# Fitting a minibinder to PSF2

The surface this binder covers on PSF2, a DNA replication complex GINS protein from Protostomia, has three parts: an acidic N-terminal helix, an exposed strand with its flanking loops, and a largely nonpolar helix face with a basic end. The 64-residue minibinder lays a helix across them and pairs one of its strands with the target's.

Target: MEAVEEEFLAEREHVQIIPNFSHDKLYLIAGDVGPFVAGIPCSVPLWLAVNLRQRGKCRLLPPAWMEAEALAAKKEEEMQTKVFTKMGSENYMAVAQLLLTTAPHDVPNAHLVRTLIKDIWDLRIAKLRSSVAEFIKQSGRHARLHHLTPMELHSVRPILPSALDQLLRLGAAASGAHNVSLNDSSMA

Starting binder: GDDDEEEAADLALAYEFIDIMANYYRRYPEFFPEPQELIIRLKNGKTIYVRYDSDGNIVSLVLR

Structure prediction before any mutation:
Amino acid sequence: MEAVEEEFLAEREHVQIIPNFSHDKLYLIAGDVGPFVAGIPCSVPLWLAVNLRQRGKCRLLPPAWMEAEALAAKKEEEMQTKVFTKMGSENYMAVAQLLLTTAPHDVPNAHLVRTLIKDIWDLRIAKLRSSVAEFIKQSGRHARLHHLTPMELHSVRPILPSALDQLLRLGAAASGAHNVSLNDSSMA
Amino acid sequence: GDDDEEEAADLALAYEFIDIMANYYRRYPEFFPEPQELIIRLKNGKTIYVRYDSDGNIVSLVLR
């Protein structure tokens, strides 16, 4: 269920495509998509982009935050701080995995991009594990989790203290991760 | 002729969109509890109206 929700939310993000066809806009209850002009970039939801690419109807244009140079800079920025930096997407891992699986040839330097995405993920997970350990050591007084993505939270849920997990679920449901703090008196 | 080939290609593209939407709604049924609609304007001036049930099955397809 949560994995399906993560995929669903990620696939609602927009990405640019270059269609090889021309078509008037499509009218959906959720909003219009298109128009499509052959050879002209247009913005579409990722679920549509991936399906059109798999059917040979477009080329995908990866988002700017996913360029190798941008990811290398992000990795360096993430290494230089103990807090989480703001990612280019709340769904960066899911978006990157989907694009690299579906259309690796549309991603310049795809091997390097895959490595950098994994490195950034590993850095942020290591920070999260350290923050959980410090939270437990300080009897649940404070954890700084701003800019942490829902997918990263999900990946470490098995090791989270129950109280912290409940607070992070409420934060993610409300509009993303926030600074989390527990009152020491409530724990006693 | 050329018009017949263009109309056939336009219809084929419309069916691709119809199929993509069906698969999308079928993949995520918990997130589409209400019926869904897709409207496609063809190059010949006609319009296709598609309605999907909550399971992603096509329940109405009308050409006007």
């Amino acid at each position: 269920m949560e994995a399906v929700e993560e995929e669903f939310l990620a696939e609602r993000e927009h990405v640019q495509i270059i269609p090889n066809f021309s078509h008037d806009k499509l009218y959906l209850i959720a909003g219009d998509v298109g128009p499509f002009v052959a050879g002209i970039p247009c913005s579409v939801p990722l679920w549509l982009a991936v399906n059109l690419r798999q059917r040979g109807k477009c080329r995908l244009l990866p988002p700017a935050w996913m360029e190798a140079e941008a990811l290398a800079a992000k990795k360096e920025e993430e290494m230089q701080t103990k807090v989480f930096t703001k990612m280019g997407s709340e769904n960066y891992m899911a978006v990157a995995q989907l694009l690299l699986t579906t259309a690796p040839h549309d991603v310049p330097n795809a091997h390097l991009v895959r490595t950098l995405i994994k490195d950034i993920w590993d850095l942020r997970i290591a920070k999260l594990r350290s923050s959980v350990a410090e939270f437990i050591k300080q009897s649940g007084r404070h954890a700084r989790l701003h800019h942490l993505t829902p997918m990263e939270l999900h990946s470490v849920r098995p090791i989270l203290p129950s109280a912290l997990d409940q607070l992070l679920r409420l934060g993610a449901a409300a509009s993303g991760a926030h600074n989390v703090s527990l009152n020491d008196s409530s724990m006693a | 002729g050329d018009d017949d080939e263009e109309e056939a290609a336009d219809l084929a593209l419309a069916y691709e969109f119809i199929d993509i939407m069906a698969n999308y709604y079928r993949r995520y049924p918990e997130f589409f509890p209400e019926p869904q609609e897709l409207i496609i304007r063809l190059k010949n001036g006609k319009t296709i109206y598609v309605r999907y049930d909550s399971d992603g099955n096509i329940v109405s397809l009308v050409l006007r």

All complexes here are modeled, so the binding outcomes drawn from them are predictions, not measurements. Each trial mutates the parent, the best binder so far, and is compared with it.

## The helix and its neighboring loop and strand

Q: In trial 1, what does F32M/L38W do, given that binder F32 rests on target F8, and binder L38 on target L28?

A: Computed binding goes down. Both replacements keep their partners, but binder Y24 loses its hydrogen bond to target W47, and binder E37 leaves target I29. The altered shapes may shift the fit nearby.

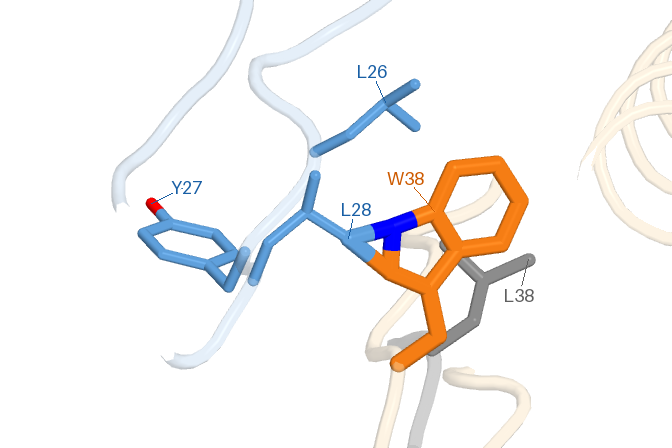
L38W is shown beside target L26, Y27 and L28, with the old side chain gray, the new one orange and target residues blue. In every panel, a dashed line is a polar contact in that particular model; the text follows the consensus of the predictions, so the two can differ.

Q: Trial 2 makes F17G/Y28R/F31M/I39E. Binder F17 sits among target F21, H23, L26 and L48, binder Y28 and F31 cover the acidic helix, and binder I39 pairs with target Y27. What follows?

A: The variant is predicted to bind far worse, and its placement is uncertain. Removing three aromatic rings probably costs much packing, though no single mutation can be blamed.

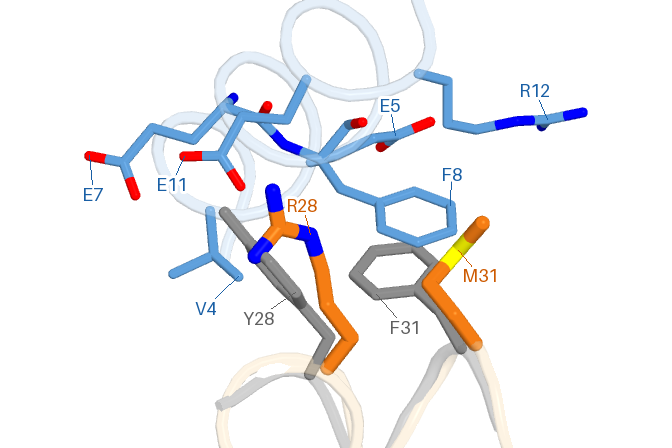
Y28R and F31M are overlaid on the parent's pose near target V4, E5, E7, F8 and E11.

Q: How does L13I/R27M/F32G/E37R fare in trial 3? In order, the old residues meet target F21 and H23, E7 and E11, F8, and I29.

A: Computed binding drops steeply. No reliable arrangement emerges, so the loss of a positive charge and an aromatic ring facing the acidic helix is only a plausible cause.

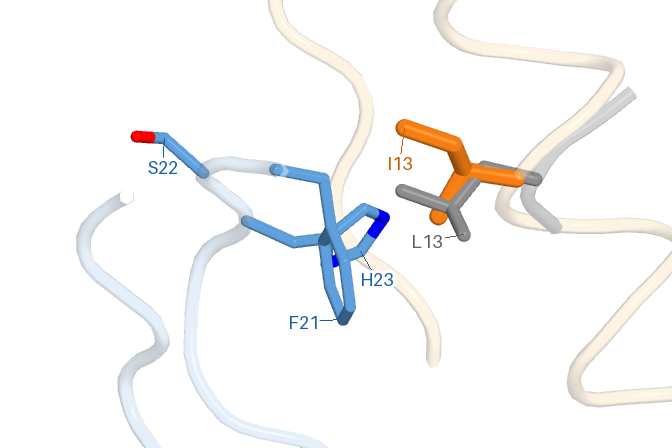
L13I appears beside target F21, S22 and H23.

Q: Binder M21 lies against target L28 and W47. What does M21I do in trial 4?

A: It is predicted to bind more tightly and becomes the parent. Isoleucine keeps both partners. Binder F17 adds target F36 and L52, binder I20 gives up that leucine, and binder E16 gains a salt bridge to target K57. A less flexible, branched side chain may seat the helix better on this nonpolar patch.

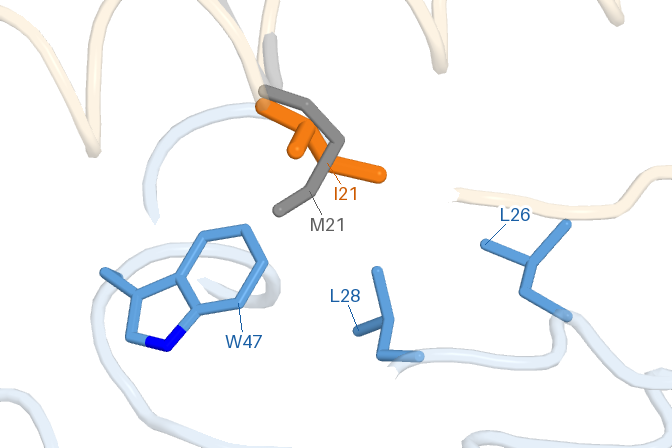
M21I is shown with target L26, L28 and W47.

Q: Neither binder E30, at the helix end, nor S54, in a loop, touches the target steadily in this parent. What comes of E30R/S54T in trial 5?

A: Computed binding goes up, and both mutations carry forward. Binder R30 forms a salt bridge with target E2, while binder T54 finds no lasting partner. Charge matching with the acidic helix is the likelier reason, although neither mutation is tested alone.

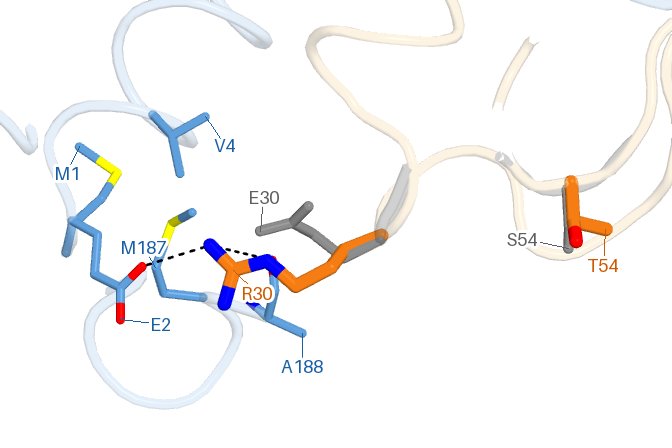
E30R and S54T are shown with target M1, E2, V4, M187 and A188.

Q: Binder F17 now touches target F21, H23, L26, F36, L48 and L52, and binder F32 touches target F8. What about F17V/F32P in trial 6?

A: The pair is predicted to bind much more weakly, with no dependable pose. Valine may underfill the pocket, and proline may distort the loop.

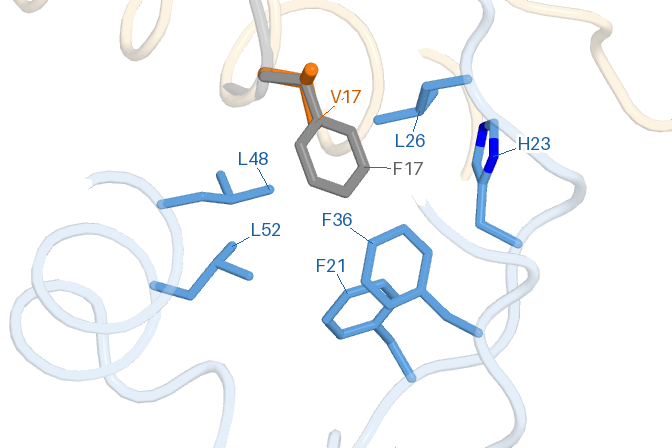
F17V is shown amid target F21, H23, L26, F36, L48 and L52.

## Along the helix and the charged rims

Q: Binder E16 forms salt bridges with target R55 and K57. How does E16R do in trial 7?

A: Computed binding falls sharply. The binder adopts a different pose, its new arginine against target P150 and L153. Repulsion from the basic pair probably disfavors the original placement.

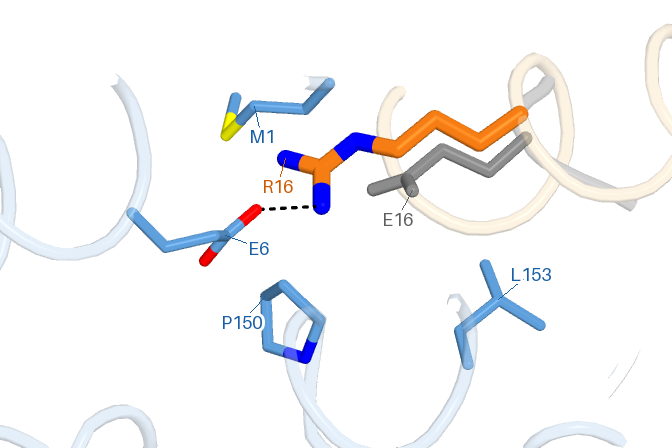
E16R is shown near target M1, E6, P150 and L153, with the parent laid onto the new pose.

Q: What happens with R26K in trial 8, at a helix position with no steady target partner?

A: Predicted binding is about the same, and the parent stays. Lysine also makes no lasting contact and keeps the charge, which likely explains the tolerance.

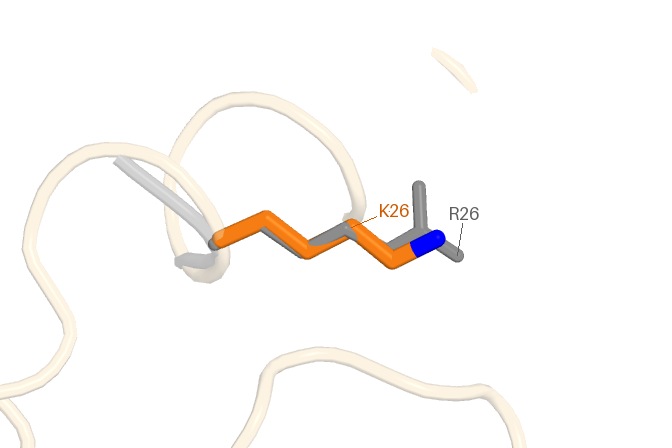
R26K is shown with no target residue close enough to draw.

Q: Trial 9 combines E16H/I20M/R30K/I39L. Binder E16 and R30 form salt bridges, binder I20 lies on target W47, L48, N51 and R55, and binder I39 pairs with target Y27. What results?

A: This variant is predicted to bind far worse. Histidine offers target R55 only a hydrogen bond, methionine trades target W47 for L52, and binder R27 loses target E7. The other two replacements keep their contacts, so weaker charge pairing and altered packing are the likely costs.

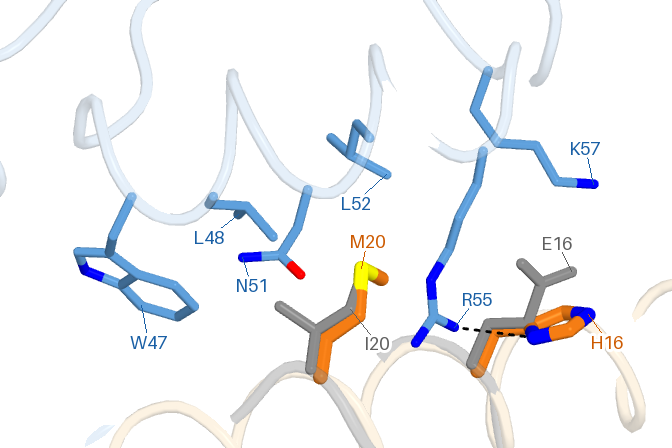
I20M and E16H face target W47, L48, N51, L52, R55 and K57.

Q: Binder P29, late in the helix, has no stable target contact. What does P29A do in trial 10?

A: Computed binding is essentially unchanged, so the parent remains. Alanine also stays off the target, and binder F31 picks up target V4 without evident benefit.

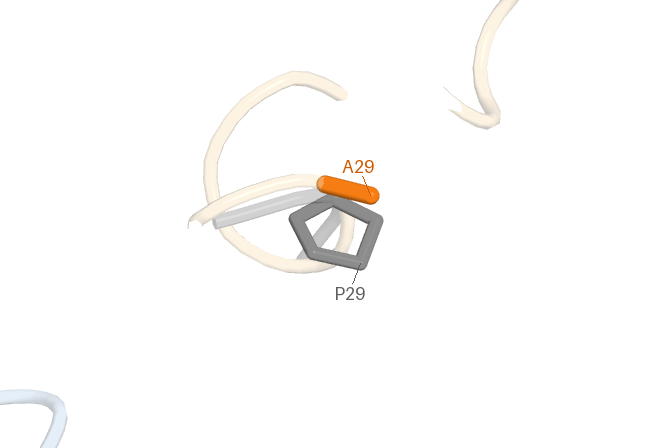
P29A is shown without any target residue in drawing range.

Q: Trial 11 brings R27Y/R30Y/E37N/K43N. The binder's arginines pair with target E7, E11 and E2, its E37 touches target I29, and its K43 grazes target S22. How does it fare?

A: Computed binding goes down a long way. Binder Y27 hydrogen-bonds to target E7, binder Y30 rests on target M1, binder N37 keeps target I29, and binder N43 has no steady partner. Neutral tyrosines probably cannot replace the lost salt bridges.

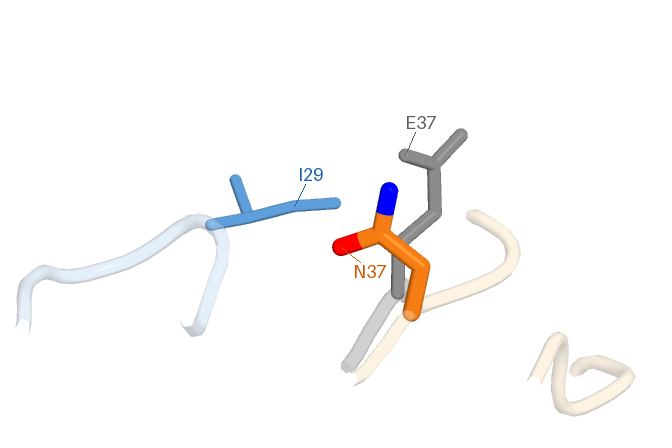
E37N is shown next to target I29.

Q: Binder Y24 packs against and hydrogen-bonds to target W47, while binder R30 pairs with target E2. What is the effect of Y24E/R30W in trial 12?

A: The design is predicted to bind much more weakly. Binder E24 still touches target W47 and bridges to target R12, but lies near the like-charged target E11. Binder W30 holds no contact. Repulsion and the missing arginine may both contribute.

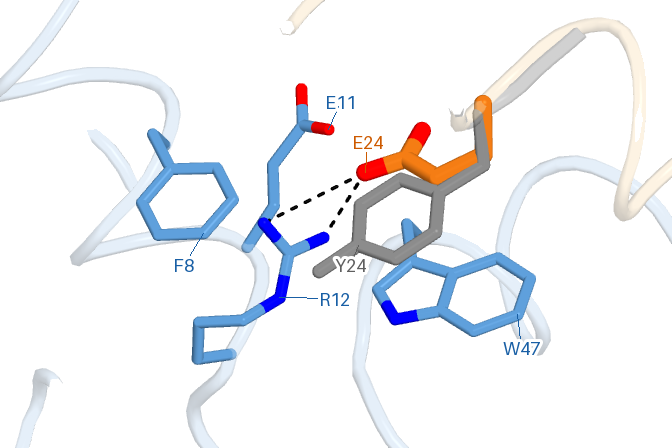
Y24E is shown with target F8, E11, R12 and W47.

Q: What about I20R/Y24D/R30H/F32Y in trial 13? Binder I20 and Y24 share target W47, while binder R30 and F32 meet target E2 and F8, respectively.

A: Computed binding plunges, and the binder cannot be placed with confidence. Putting charges against a largely nonpolar face is one possible cause.

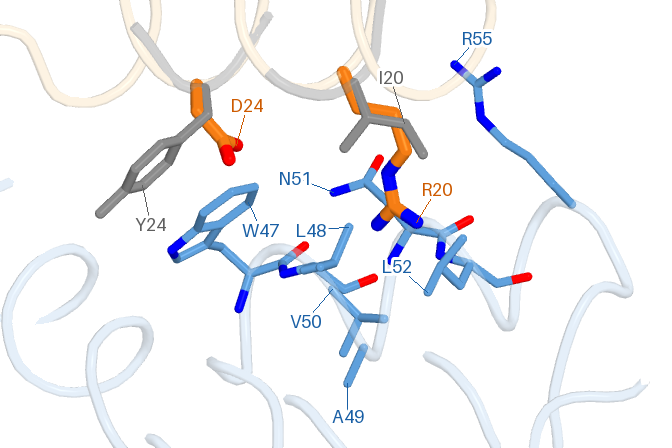
I20R and Y24D are superimposed on the parent's pose near target W47, L48, N51, L52 and R55.

Q: Binder R27 pairs with target E7 and E11, and binder F31 covers target E5 and F8. Where does R27Y/F31H lead in trial 14?

A: It is predicted to bind worse. Tyrosine touches and hydrogen-bonds to target E7, while histidine bonds to target E5 and stays on target F8. These bonds apparently do not repay the lost salt bridges and the more hydrophobic ring.

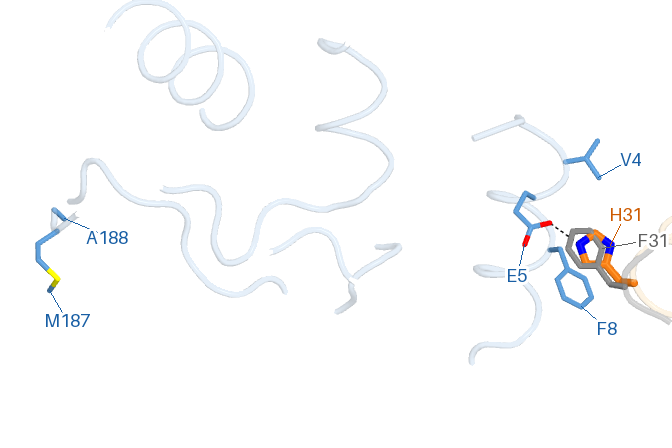
F31H is shown near target V4, E5 and F8.

## The pocket, the scaffold and the strand edge

Q: Binder F17 fills the pocket between the target's strand, loops and nonpolar helix face. What does F17Q do in trial 15?

A: This single mutation is predicted to bind far more weakly. Glutamine retains only target L26, which binder L38 now also touches. The pocket seems to need a large hydrophobic side chain, consistent with the earlier glycine and valine variants.

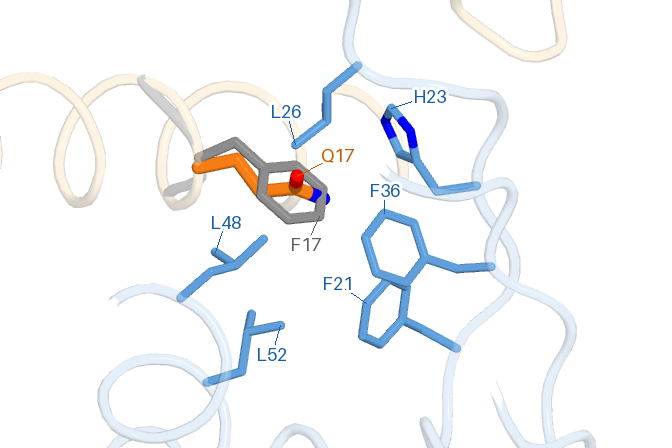
F17Q is shown among target F21, H23, L26, F36, L48 and L52.

Q: Trial 16 makes A22S/P29A/Y52F/V59T, at helix and strand positions that all lack steady target contact. What happens?

A: The variant is predicted to bind better and becomes the parent. The new residues also stay off the target, but binder I20 regains target L52 and binder F31 reaches target V4. P29A alone gave the latter contact without a gain. The effect may be indirect, and the contacts do not settle its source.

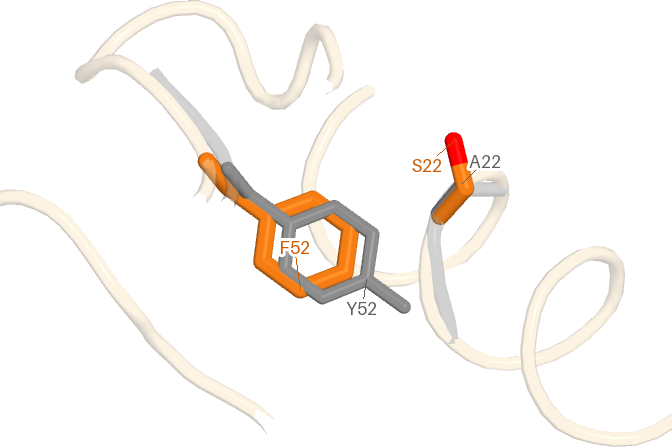
A22S and Y52F are shown with no target residue near enough to draw.

Q: Binder R30 pairs with target E2, and binder E37 leans on target I29. How does R30K/E37P do in trial 17?

A: Computed binding goes down. Lysine keeps the salt bridge, but proline loses target I29, which binder F32 and Q36 now touch. Binder L38 leaves target L28, and binder I39 loses its packing and backbone hydrogen bond with target Y27. Proline, poorly suited to strands, probably disrupts the pairing.

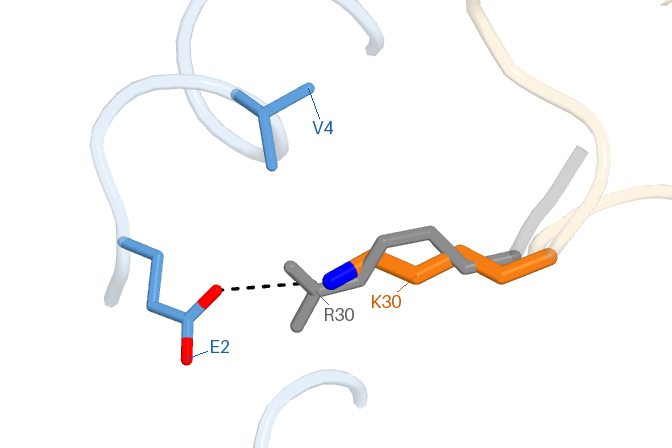
R30K is shown beside target E2 and V4.

## The whole interface

The best design comes from trial 16 and carries M21I/A22S/P29A/E30R/Y52F/S54T/V59T. It is predicted to bind far better than the start, with a confidently modeled interface.

Final binder: GDDDEEEAADLALAYEFIDIISNYYRRYARFFPEPQELIIRLKNGKTIYVRFDTDGNITSLVLR

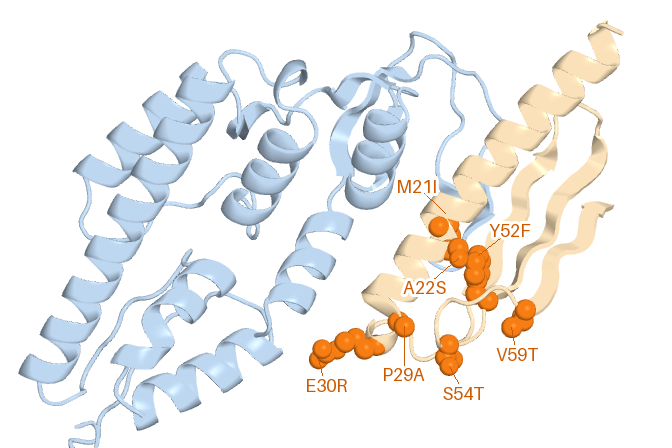
The final complex shows the target in pale blue and the binder in pale orange, with side chains that differ from the start as orange spheres.

The predictions favor a hydrophobic center: a large ring at binder position 17, supported by binder L13, with isoleucines at 20 and 21 and tyrosine at 24 around target W47. Aromatic binder residues at 28, 31 and 32 cover target F8, though these are only tested in combinations.

At the rims, they favor complementary charge, with binder E16 and D19 facing target R55, and binder R27 and R30 facing target E7 and E2. Binder residues 37 to 41 should stay a strand, preserving the backbone bond to target Y27.

The models argue against small or polar residues at binder position 17 and a positive charge at 16. With less certainty, because the mutations come in groups, they also disfavor charges at 20 and 24, neutral replacements at 27 and 30, and proline in the pairing strand.